Mutating a helical minibinder against a protein from uncultured bacterium extrachromosomal DNA RGF00026

Target sequence: MAVNRTRNKAVTLRMTAEELALFQSQFEKSEAKNQTDFVIQLLDEKPIVVNRELSEVLAELKRQGNNLNQIAKQLNQGTPFGEASKRVMNECWVTYRKILEMK

Starting binder sequence: DIEDIEDEIEEIEDIIEDEVDDNDELGKALIDQLKNLIKIFRIFSKEAESGEADPDDVDFFKKFFKQAFKELLEILRKLKKNNN

Here is the predicted structure of the unmutated complex.
């Protein structure tokens, strides 16, 4: 029994063959000494954080993108730029300000 | 005024061509926003130059695009800095 280990906790991962090939290829490209260092390096560089503000902003951007595309189509068809379109664009502006204020 | 915004669009298109990281969903969504805004700007600019557009709409248009493009560029530059 090995009792003198700095890393004495484990996680088991199951992967498809394609996922394993991706993992191995990225590990080989890394300069990490072992797979654990590789995984910790990935977590340190790009930690997975559940951010409700980010999720809400992404949803807003997707809805706004659809509305902006519709405005472009209406302008191409000769529909005047009206108050509804101004409201959509102002909502986009509010979303940009929210993103700038995020930490 | 419109010529100044066109100069900013050239800078924006250079940033779009430099590509954002595939894993950056926020950056991708913002690039899509920029593409749609540029499309709207170019269509409306033709109407404004021909004199067919309502002056109040032209005023909103200039104010919006002058400020919104700058803010979107600031966000994209921050995202690129964080990826480096």
């Amino acid at each position: 029994m090995a009792v003198n280990r700095t890393r004495n906790k484990a996680v088991t991962l199951r992967m498809t063959a394609e996922e394993l090939a991706l993992f191995q290829s990225q590990f080989e490209k890394s300069e990490a000494k072992n797979q654990t260092d590789f995984v910790i390096q990935l977590l340190d560089e790009k930690p997975i954080v559940v951010n409700r503000e980010l999720s809400e902003v992404l949803a807003e951007l997707k809805r706004q993108g659809n509305n902006l595309n519709q405005i472009a189509k209406q302008l191409n068809q000769g529909t005047p730029f009206g108050e509804a379109s101004k409201r959509v664009m102002n909502e986009c502006w509010v979303t940009y300000r929210k993103i700038l204020e995020m930490k | 005024d419109i010529e100044d915004i066109e100069d900013e669009i050239e800078e924006i298109e250079d940033i779009i061509e430099d590509e954002v990281d595939d894993n950056d969903e926020l950056g991708k969504a913002l690039i899509d926003q920029l593409k749609n805004l540029i499309k709207i700007f170019r269509i409306f600019s033709k109407e404004a130059e021909s004199g067919e557009a309502d002056p109040d709409d032209v005023d909103f248009f200039k104010k919006f695009f002058k400020q919104a493009f700058k803010e979107l560029l600031e966000i994209l530059r921050k995202l690129k800095k964080n990826n480096n």

The site was a mostly helical surface running from L54 to L100 of the target, with F81 in a loop. The binder lay against it with helices 2 and 3. All structures and binding effects described here were computed, and none was measured. Each trial was built on, and compared with, the best design so far, called the current lead.

Trial 1 changed Q to H at position 33 in helix 2, where the glutamine had hydrogen-bonded to target Q64 and the L61 backbone. The mutation was predicted to stabilize the complex and gave a new lead. Histidine hydrogen-bonded to target Y96 and the backbones of L61 and G65, while nestling among Q64, L68 and C92. A flat ring with polar nitrogens probably suited a pocket offering both nonpolar surface and hydrogen-bond partners.

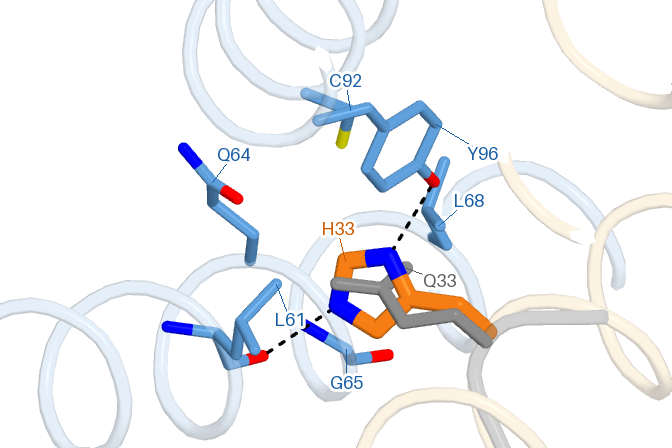
Q to H at position 33 near target L61, G65 and Y96, with the old side chain gray, the new one orange and target residues blue. The close-ups each come from a single predicted structure, whose polar contacts are dashed; the description keeps to bonds found in a majority of the models.

Trial 2 changed F to V at position 64 in helix 3, replacing a ring that rested against target M89 and W93. Predicted stability stayed about the same, and the lead was kept. Valine touched only W93, but binder L37 now reached M89 and binder A68 and E71 leaned against W93, which may have compensated.

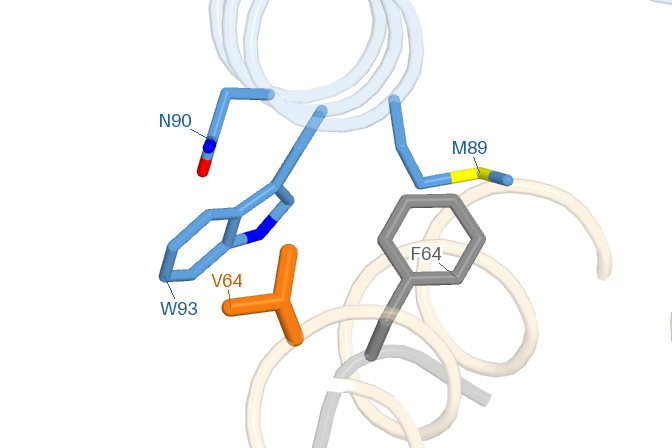
F to V at position 64, with target M89, N90 and W93.

In trial 3, I became N at position 43 in helix 2, next to target L75 and N76. This was predicted to make little difference and was not retained. Asparagine kept both neighbors and hydrogen-bonded to the target A72 backbone, perhaps offsetting the loss of a hydrophobic side chain.

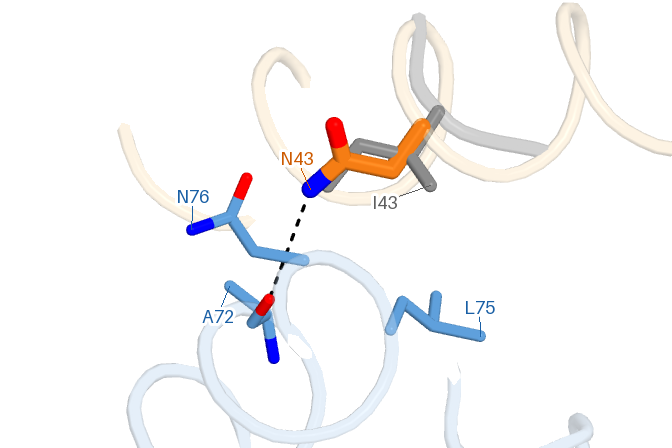
I to N at position 43, with target A72, L75 and N76.

Trial 4 changed A to L at position 29 in helix 2, where alanine touched target L61. The complex was predicted to be about as stable as before, so alanine stayed. Leucine also reached target L58 and K62, and the contacts did not explain why that brought no gain.

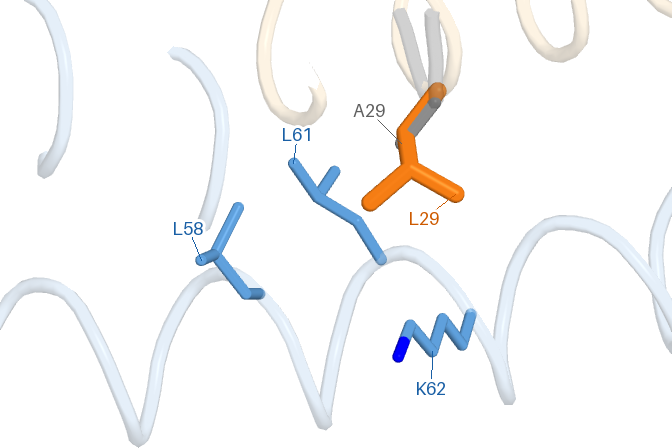
A to L at position 29, with target L58, L61 and K62.

Trial 5 combined H to L at position 33, F to Y at position 44 and L to P at position 79. H33 had been hydrogen-bonded in its pocket, F44 had touched target F81, and L79 had no lasting target contact. Together they were predicted to destabilize the complex greatly and were discarded. Leucine still met target Q64, L68 and Y96 but could not form histidine's hydrogen bonds, while Y44 touched L75 and F81. The lost bonds were a plausible cause, as was proline disrupting helix 3.

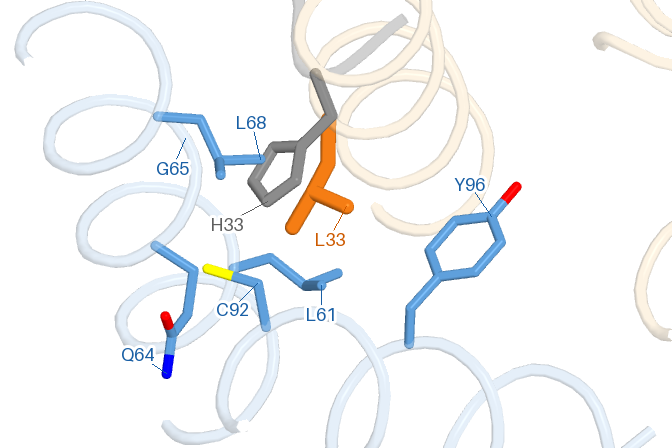
H to L at position 33, with target L61, Q64, G65, L68 and Y96.

Trial 6 changed K to R at position 39, F to L at position 44 and I to Y at position 75. Of the target's residues, K39 had grazed A72, F44 had met F81, and I75 had lain against Y96, I99 and L100. The set was predicted to leave stability largely unchanged and was dropped. R39 hydrogen-bonded to target N69 and L44 added L75, while Y75 lost Y96. Gains and losses may have cancelled.

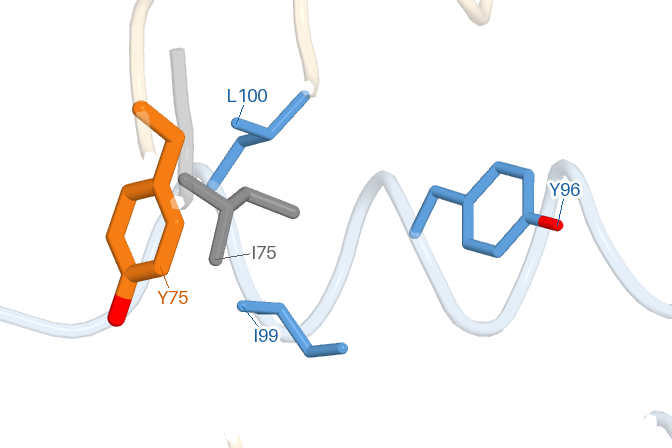
I to Y at position 75, with target Y96, I99 and L100.

Trial 7 made F to Y at position 44 alone, beside target F81. It was predicted neither to stabilize nor to destabilize the complex appreciably, and phenylalanine remained. Tyrosine touched target L75 as well as F81. Its tolerance here suggested that the loss in trial 5 came from position 33, position 79 or both.

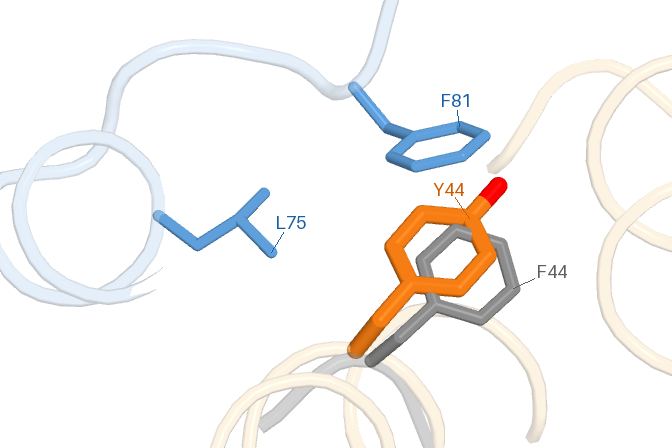
F to Y at position 44, with target L75 and F81.

In trial 8, D became W at position 57 in helix 3. The aspartate had touched target F81 and formed a salt bridge with K86, but also sat near the negatively charged E83. No clear change in stability was predicted, and the lead stood. Tryptophan spread over target F81, G82, E83 and K86 and hydrogen-bonded to the F81 backbone. Those gains and the relief of charge repulsion possibly just paid for the lost salt bridge.

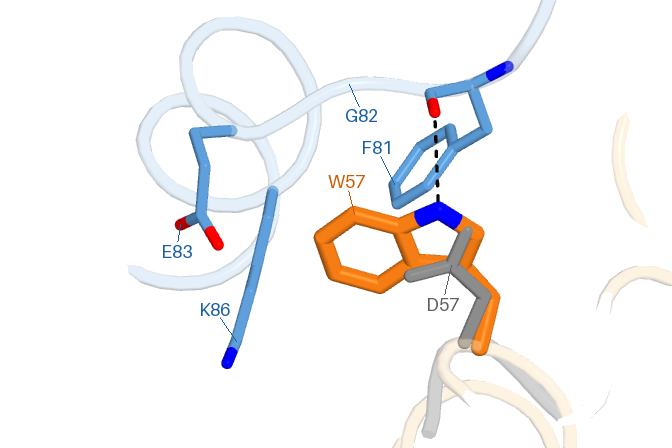
D to W at position 57, with target F81, G82, E83 and K86.

Trial 9 changed F to Y at position 60, whose ring lay among target F81, K86, M89 and N90. The prediction was essentially neutral, so F60 was kept. Tyrosine hydrogen-bonded to target N90 and the K86 backbone but left F81 and M89, apparently an even trade of nonpolar contact for polar bonds.

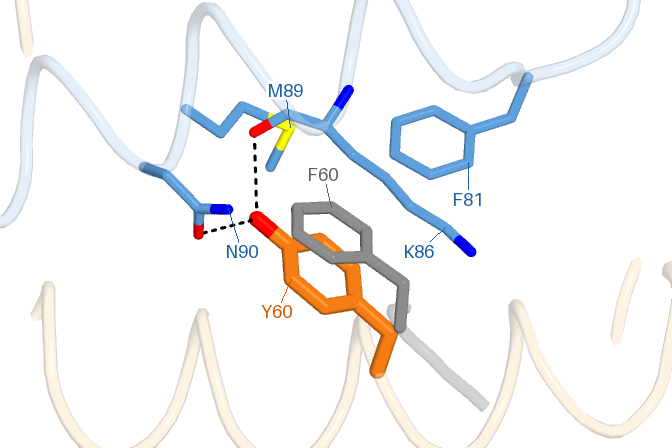
F to Y at position 60, with target F81, K86, M89 and N90.

Trial 10 changed L to T at position 26, L to R at position 30 and N to V at position 36, all in helix 2. L26 had brushed target L54, L58, L61 and I99, L30 had touched L61, and N36 had met L68 and N69. A large destabilization was predicted, and the set was rejected. The variant could not be placed reliably on the target, so its contacts were unknown. Polar and charged groups facing a hydrophobic patch may have been costly, though no mutation was tested separately.

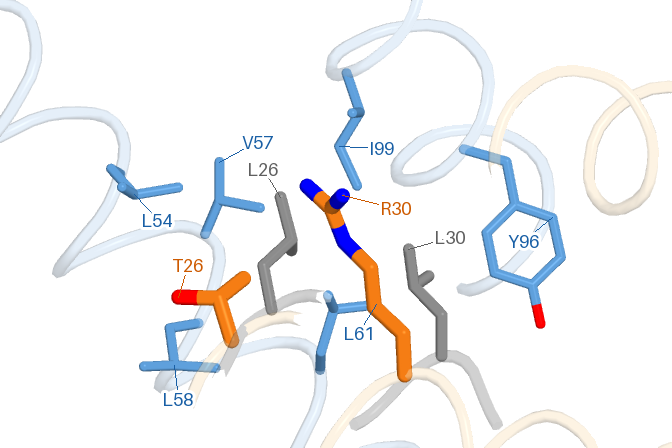
L to R at position 30 and L to T at position 26, overlaid on the current lead's pose near target L54, L58, L61 and I99.

Trial 11 combined E to A at position 47, F to L at position 60 and F to E at position 61. E47 had skimmed target L75, F60 had touched F81, K86, M89 and N90, and F61 had no consistent partner. The combination was predicted to destabilize the complex and was set aside. A47 and L60 made no stable target contacts, while E61 lay against target F81. Losing both rings and putting a charge beside F81 could have weakened this end of the interface.

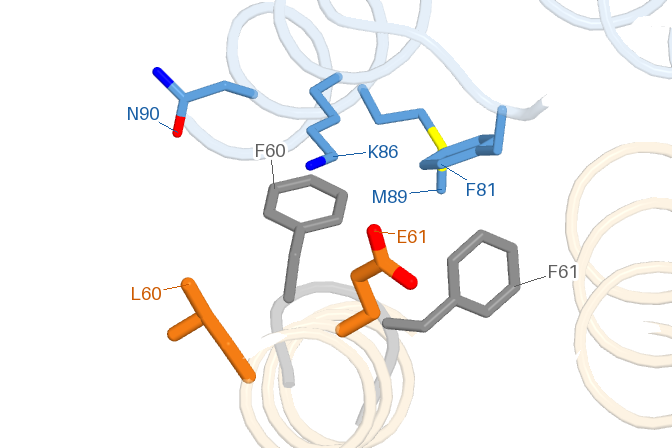
F to L at position 60 and F to E at position 61, with target F81, K86, M89 and N90.

Trial 12 changed E to K at position 49, F to Y at position 61 and E to D at position 71. Only E71 had engaged the target steadily, hydrogen-bonding to W93 and touching R97 and L100. These mutations were predicted to stabilize the complex, and all three entered the current lead. K49 stayed clear of the target, while Y61 settled against target F81, K86 and M89. D71 kept the W93 bond and formed a salt bridge with R97, as E71 had in the starting design. Binder I40 and I43 also reached target F81. Fuller packing there and better charge pairing were both plausible reasons, but their shares could not be separated.

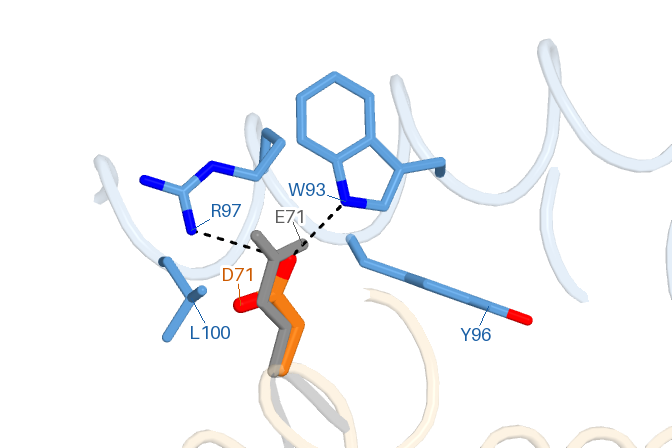
E to D at position 71, with target W93, Y96, R97 and L100.

Trial 13 changed D to Q at position 32, K to I at position 39 and E to R at position 52. D32 and K39 had only glanced against target G65 and A72, respectively, and E52 sat in a loop without a steady partner. Predicted stability hardly moved, and the lead was unchanged. Q32 and I39 met the same small residues more firmly and R52 found no partner, suggesting these were peripheral positions.

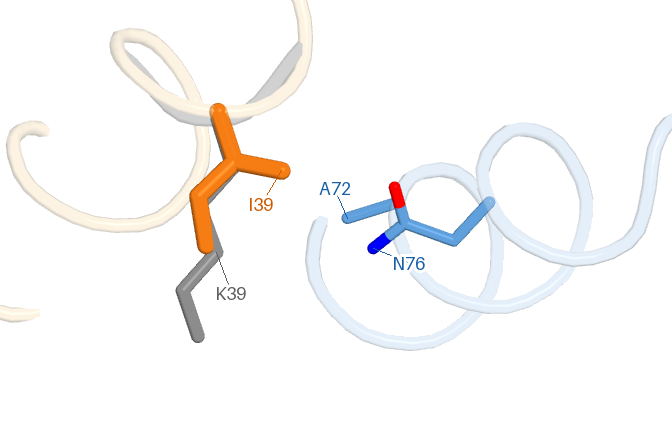
K to I at position 39, with target A72 and N76.

Trial 14 combined K to G at position 39, E to M at position 47 and Y to K at position 61. K39 had grazed target A72, E47 had touched F81, and Y61 had spanned F81, K86 and M89. The variant was predicted to destabilize the complex and was not carried forward. G39 lost contact, while M47 and K61 touched only target F81. As in trial 11, a charged residue had replaced a ring at position 61, which may have loosened the packing. Glycine could also have weakened helix 2.

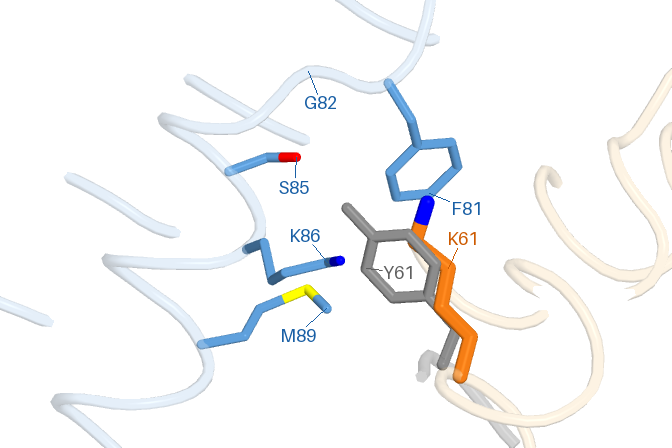
Y to K at position 61, with target F81, K86 and M89.

Trial 15 changed L to A at position 37, F to L at position 64 and K to G at position 78. L37 had rested against target L68 and Y96, F64 against M89 and W93, and K78 lightly against L100. Destabilization was predicted, so the lead was retained. A37 and G78 lost touch with the target, whereas L64 kept both partners and added N90. Since valine had been tolerated at position 64, a gap at position 37 or glycine in helix 3 seemed the likelier cause.

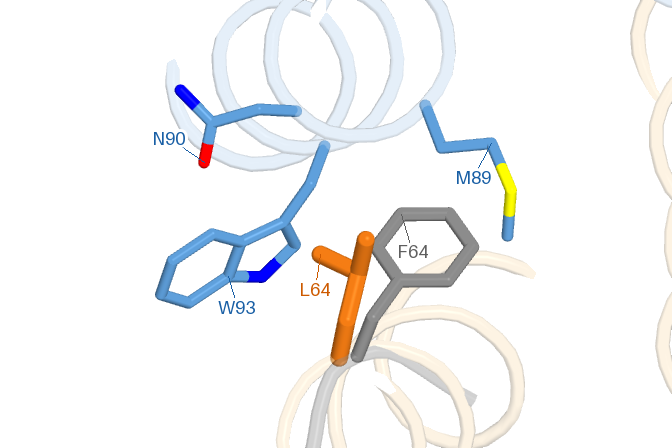
F to L at position 64, with target M89, N90 and W93.

Trial 16 changed Q to K at position 67, alongside target W93. The mutation was predicted to have little effect and was not adopted. Lysine made the same contact, probably because either side chain could lay its carbon stem against the ring.

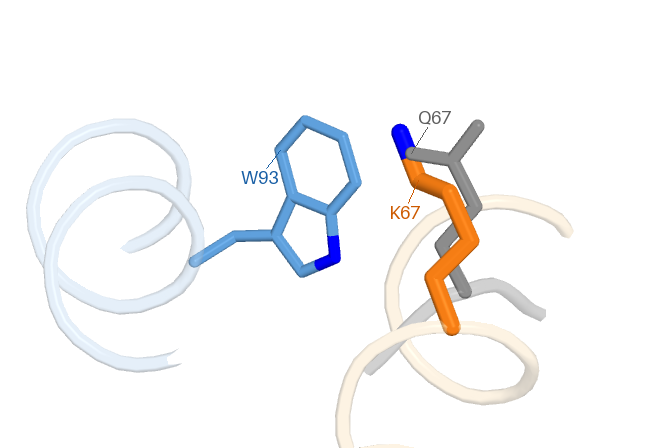
Q to K at position 67, with target W93.

The best design overall came from trial 12 and carried H33, K49, Y61 and D71. It was predicted to form a far more stable complex than the starting binder, with a confidently modelled interface.

Final binder sequence: DIEDIEDEIEEIEDIIEDEVDDNDELGKALIDHLKNLIKIFRIFSKEAKSGEADPDDVDFYKKFFKQAFKDLLEILRKLKKNNN

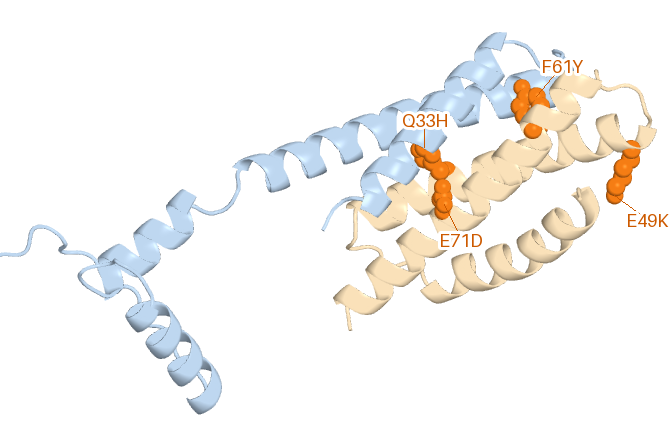
The whole final complex, with the target pale blue, the binder pale orange and side chains that differ from the start as orange spheres.

The predictions favored histidine at binder position 33, where it could both pack and hydrogen-bond between target L61, G65 and Y96. This was the only gain traced to a single mutation. With less certainty, they favored tyrosine at binder position 61 against target F81 and M89, an aromatic ring at position 60, and aspartate at position 71 facing target W93 and R97. The modelled interface also rested on hydrophobic binder residues L30, L37, I40 and I75, covering target L61, L68, Y96 and I99. Binder positions 29, 43, 44, 57, 64 and 67 tolerated substitution, and extra contacts alone did not ensure a gain. Judging from grouped mutations, the predictions argued against leucine at position 33, polar or charged side chains at 26 and 30, a charge at 61, truncation at 37, and glycine or proline within the binder's helices.